Scientist: A tryptophan sits at one end of the target's binding strand, with helices alongside. The target is a phage replisome organizer N-terminal domain-containing protein from Mogibacterium.

Target sequence: MSRSNIVNWYVKLICNFFDDVKIKGIRDSSSGEHGYVRVVILLELIAKAGITGGVIRLDDCEPYSVPTRLGRILGEDDKNMSDALNYFKDSEFLEIVYGNSYGDSWAEIHVPYAKENTRSIKEDSIKKQERRLKARAEAAGLLESKPSETKQYGYYKNISLSTEEYEYIKQYEKWDVAIDRAGLKKHLDINAFNDKFNSDFEACKHYLAVNREDSGAYLV

Starting minibinder: MLVKIKNLGDEDVIEVYFDDGEHPKVIIIAKKSVSDPQRADVDKLVKVLRKKYGAKNVELRYV

How do they meet?

Colleague: Every structure and binding effect here is a model prediction, not an experimental observation. The binder's first strand pairs with target W9 through L13, while its second helix lies against target Y36, V40 and E44.

Scientist: What do L49R and Y53A do in that binder helix?

Colleague: Predicted affinity decreases sharply, so the start remains the running best. Binder L49 originally rests on target V40, and binder Y53 hydrogen-bonds to target E44. Putting charge against valine while deleting that bond could be costly, but the variant cannot be placed reliably.

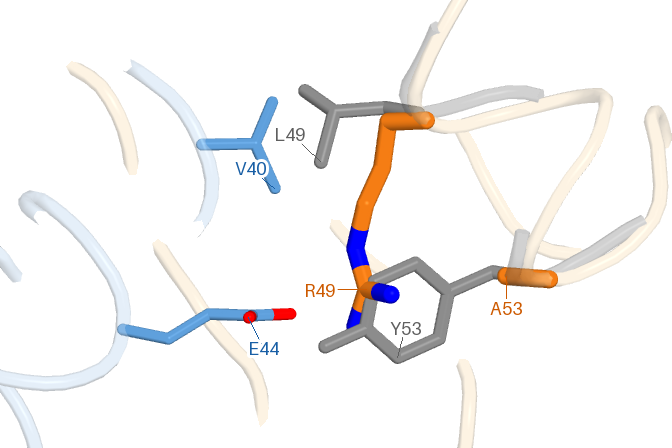
L49R and Y53A overlaid on the earlier pose, with old side chains gray, new ones orange, and target V40 and E44 blue. Each close-up shows one of several predicted models, with close polar atoms joined by dashes; the text goes by what most predictions agree on, which may be fewer bonds.

Scientist: And F18A in the first strand, with D41I in the second helix?

Colleague: This design is expected to be a weaker binder and is dropped. Alanine loses the ring's packing against target V11, L43, E44 and A47, and the backbone bond to target W9 goes too. Isoleucine cannot reproduce aspartate's salt bridge to target R27 or hydrogen bond to target Y36. Either swap could be responsible.

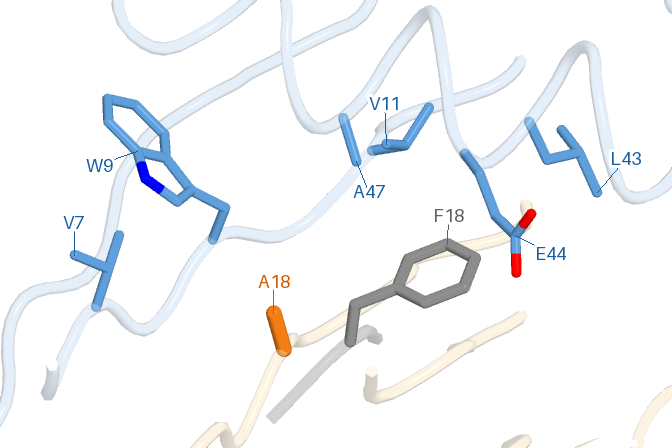
F18A beside target W9, V11, L43, E44 and A47.

Scientist: What about K44N and L45I, both in the second helix?

Colleague: Predicted binding is improved, making this the running best. Binder position 44 stays against target Y36, while isoleucine keeps leucine's contacts with target V39 and L43 and adds target F18. The branched side chain may fit this hydrophobic patch better, though neither swap is tested alone.

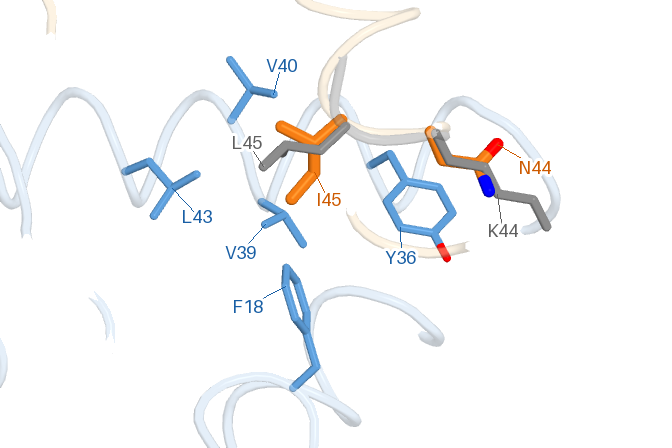
K44N and L45I with target F18, Y36, V39 and L43.

Scientist: How about D12T, in the loop before the first strand, with F18M?

Colleague: The pair is predicted to be harmful and is not kept. Threonine only grazes target C15, where aspartate was packed. Methionine touches target W9 but lacks the backbone bond there and phenylalanine's reach to target E44 and A47, suggesting a looser strand end.

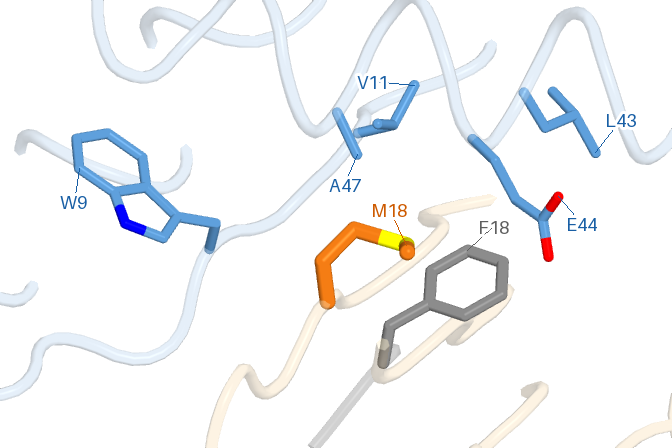
F18M near target W9, E44 and A47.

Scientist: Suppose the strand takes I14L, V16I and Y17P, and the helix N44A?

Colleague: Predicted affinity decreases, and the running best stands. Binder position 14 moves its backbone bond from target L13 to V11, positions 16 and 18 lose theirs, and position 17 leaves target Y10. Alanine still meets target Y36. Proline lacks an amide hydrogen and suits strands poorly, so it plausibly disturbs the pairing.

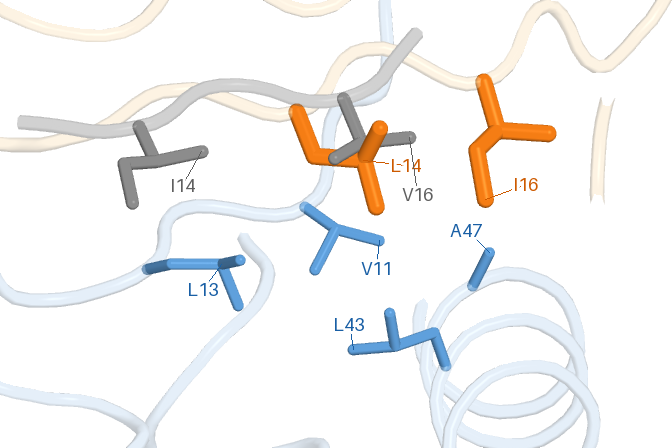
I14L and V16I near target V11, L13 and L43, with the old binder overlaid on the new pose.

Scientist: What of K6F in the first helix, E11D in the loop, and V13L and V16I in the strand?

Colleague: Together they are predicted to stabilize the complex, and all carry forward. Binder D11 and L13 gain backbone bonds to target C15 and L13, respectively. The larger I16 adds packing on target V11, and binder D12 now forms a salt bridge with target K12. Binder F6 has no lasting contact. Longer, snugger strand pairing is a reasonable explanation.

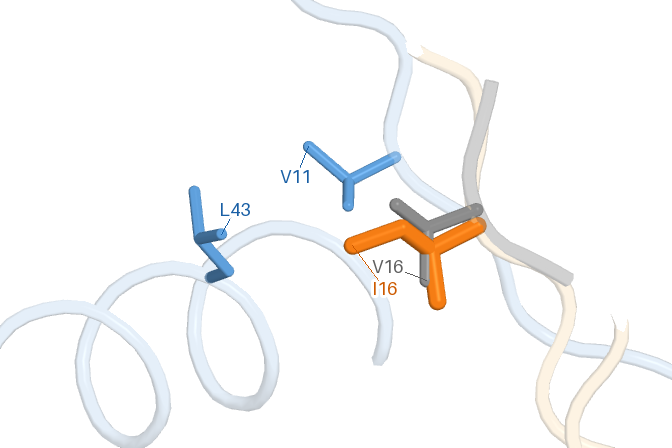
V16I beside target V11 and L43, with the old binder overlaid on the new pose.

Scientist: And E15L with D19E, along the same strand?

Colleague: Predicted binding is essentially unchanged, so neither is adopted. Leucine keeps the contact with target K12 and adds target Y10, while either acid only brushes target V7 and N8. Binder D20 loses a hydrogen bond to target W9, perhaps offsetting the extra packing.

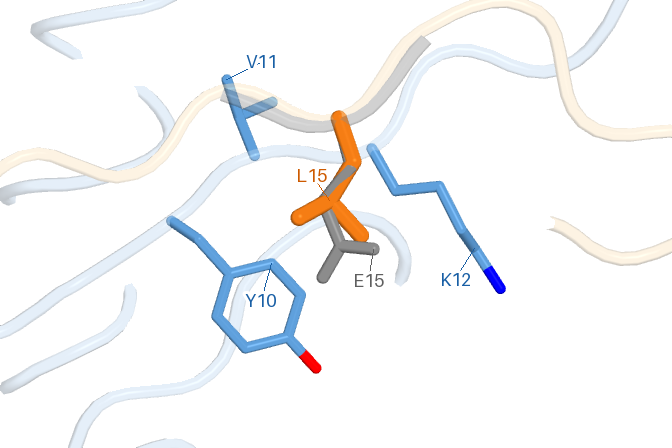
E15L with target Y10 and K12, the old binder superimposed on the new pose.

Scientist: What happens when D12T and I14L come together?

Colleague: Predicted affinity increases, and this becomes the running best. The contacts do not explain why. Threonine stays against target K12 but gives up salt bridges to target K12 and R119. Leucine bonds and packs with target L13 as isoleucine does, and binder I45 leaves target V39. Both swaps appear in earlier losing designs, so a group's result need not apply to each member.

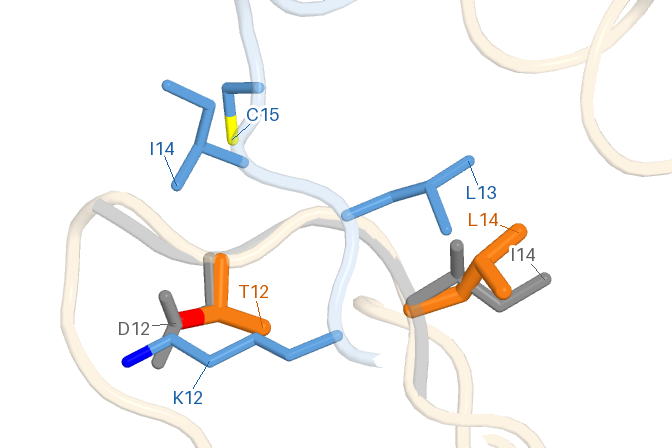
D12T and I14L near target K12 and L13, the old binder superimposed on the new pose.

Scientist: How do L2Y in the first helix, T12Y in the loop, and I16Y and Y17I in the strand fare?

Colleague: They are predicted to destabilize the complex greatly and are discarded. Binder position 2 loses target Y218, position 17 loses target Y10, and position 16 loses its backbone bond and packing with target V11. Binder Y12 adds contact with target I14, but binder F18 leaves target E44 and A47. Tyrosine may be too bulky at position 16.

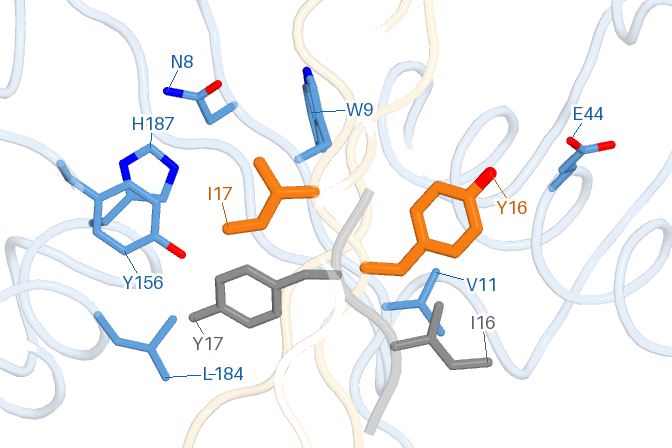
I16Y and Y17I among target N8, W9, V11 and E44.

Scientist: Consider T12E and H23D in loops, with L13M and D19E in the strand.

Colleague: These are predicted to be harmless but no help, leaving the running best in place. Binder E12 still lies against target K12, methionine keeps its backbone bond and adds packing on target L13 and F18, and binder E19 reaches target I6. Position 23 stays off the interface, and binder K31 loses target C15. Extra contact does not guarantee a predicted gain.

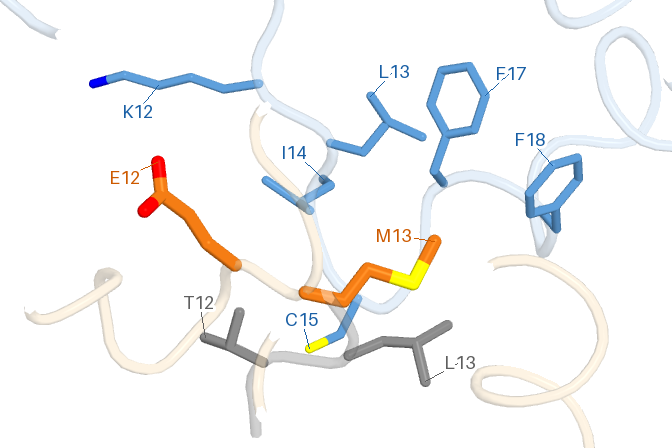
L13M and T12E beside target K12, L13, C15 and F18.

Scientist: What about Q38R, D41V and K52Y in the second helix, plus E59Q in the third strand?

Colleague: Predicted binding is greatly reduced, so none is kept. Valine loses aspartate's bonds to target R27 and Y36. Tyrosine touches target E76 and hydrogen-bonds to target N80, but forfeits lysine's salt bridges to target E44 and E76. Arginine retains the bond to target C15, and position 59 remains out of contact. Lost charge pairing is the likely cost.

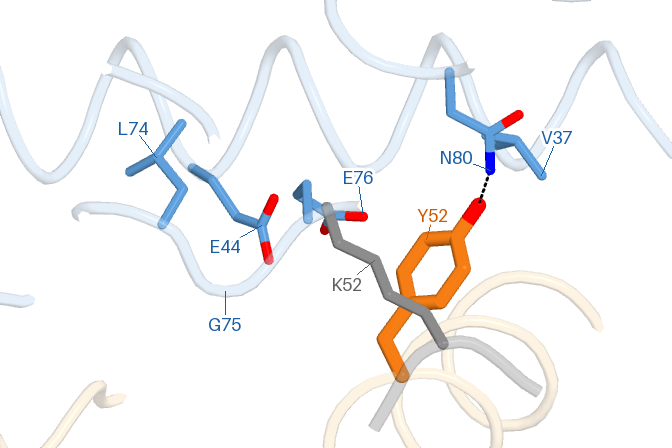
K52Y with target E44, L74, E76 and N80.

Scientist: And E15Q in the first strand, L49F in the second helix, and E59S and R61K in the third strand?

Colleague: Predicted affinity holds about level, and the running best stays. Glutamine keeps glutamate's contact with target K12, while phenylalanine covers target V40 as leucine does and also reaches target E44. Neither third-strand position engages the target steadily, before or after.

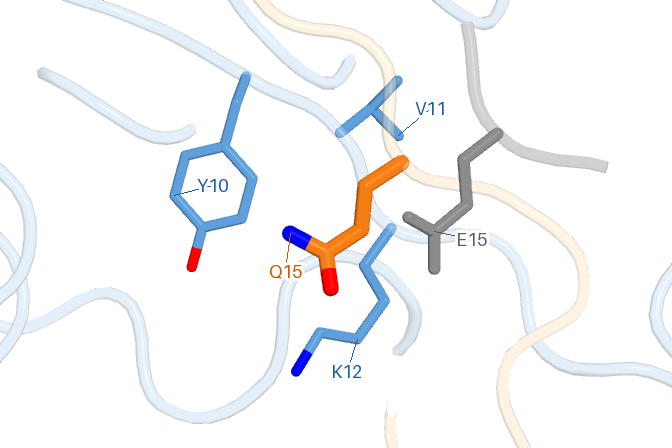
E15Q near target Y10, V11 and K12.

Scientist: What follows from N44V and K52H in the second helix?

Colleague: A much weaker binder is expected, and the design is set aside. Valine preserves the contact with target Y36. Histidine keeps the bond to the backbone of target L74, but the salt bridges to target E44 and E76 vanish. Being shorter and mostly neutral, it probably serves these acids poorly, although valine may contribute to the loss.

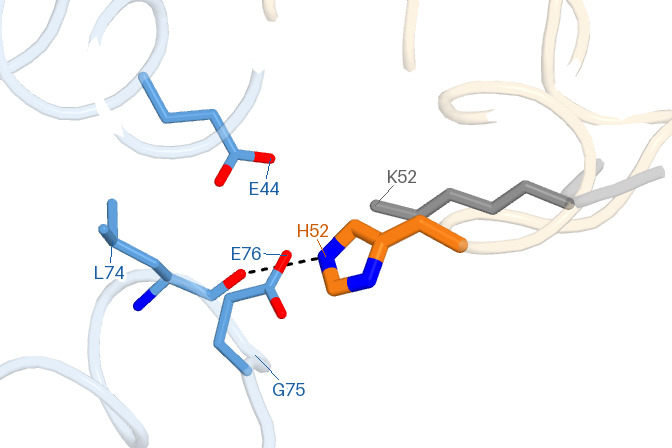
K52H beside target E44, L74, G75 and E76.

Scientist: How about I5L and Q38M in the helices, F18I in the strand, and D20S just beyond it?

Colleague: Predicted binding is about unchanged, and the swaps are not retained. Binder I18 loses target E44 and A47 but keeps the backbone bond to target W9, unlike alanine or methionine earlier. Serine trades packing on target W9 for hydrogen bonds to target V7, possibly compensating. Binder M38 touches target C15 without glutamine's hydrogen bond, and position 5 stays clear.

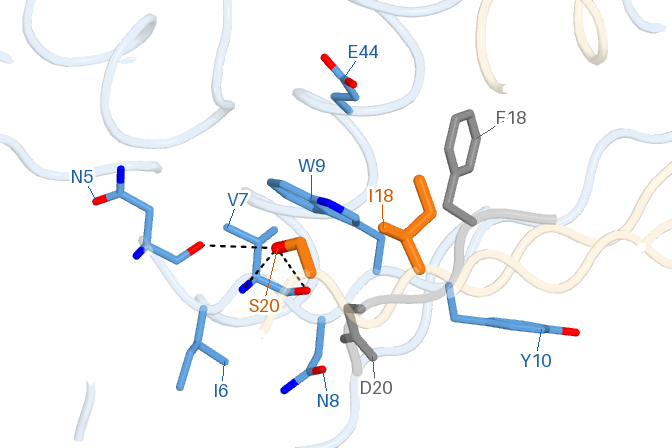
F18I and D20S with target V7, W9 and E44.

Scientist: And L14Y and I16V in the first strand, with Q38R and R61A?

Colleague: Predicted affinity decreases steeply, so these are rejected. Both strand positions keep their backbone bonds, but valine loses isoleucine's packing on target V11. Arginine exchanges the bond to target C15 for packing on target F18 and a salt bridge to target D19, while approaching the positive target R27. Position 61 remains uninvolved. Repulsion and poorer strand packing may both matter.

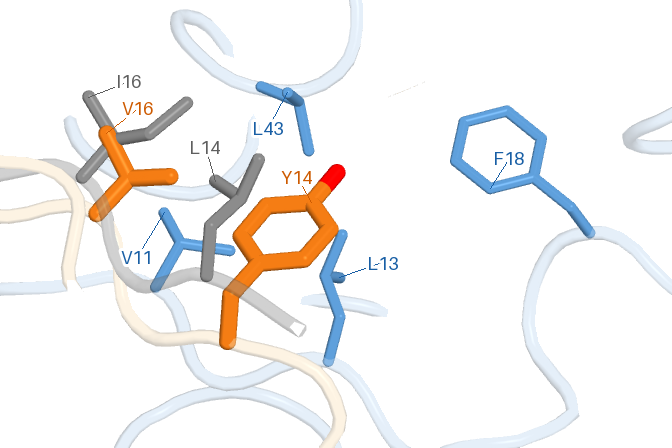
L14Y and I16V near target V11, L13, F18 and L43.

Scientist: Which design is best overall?

Colleague: The one carrying K6F, E11D, D12T, V13L, I14L, V16I, K44N and L45I. It is expected to be a far stronger binder than the start, and its interface is confidently modelled.

Final sequence: MLVKIFNLGDDTLLEIYFDDGEHPKVIIIAKKSVSDPQRADVDNIVKVLRKKYGAKNVELRYV

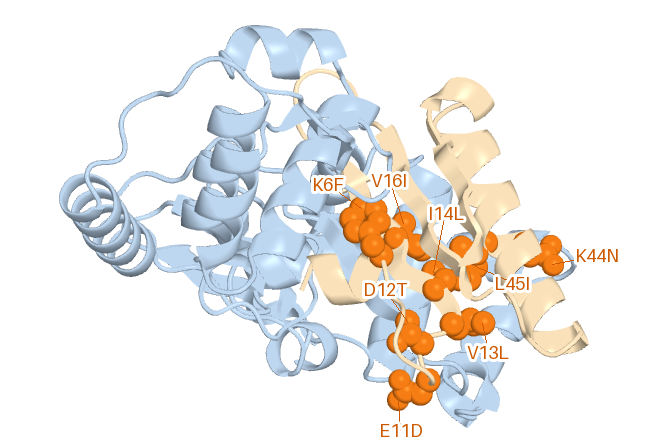
The final complex, with the target pale blue, the binder pale orange, and side chains that differ from the start as orange spheres.

Scientist: So what does this target want?

Colleague: The predictions favor a binder strand paired along target W9 to C15, with aliphatic side chains at binder positions 13, 14 and 16. Binder position 18 suits phenylalanine, or isoleucine in a design that preserves the backbone bond. On the helix, they favor binder D41 facing target R27 and Y36, hydrophobic residues at binder positions 45, 48 and 49, binder K52 bridging target E44 and E76, and binder Y53 bonding to target E44. Binder positions 15 and 19 appear tolerant.

Because the swaps come in groups, the cautions are inferences: avoid proline in the pairing strand, tyrosine at binder position 14 or 16, arginine at 38 or 49, and removing the charge at 41 or 52.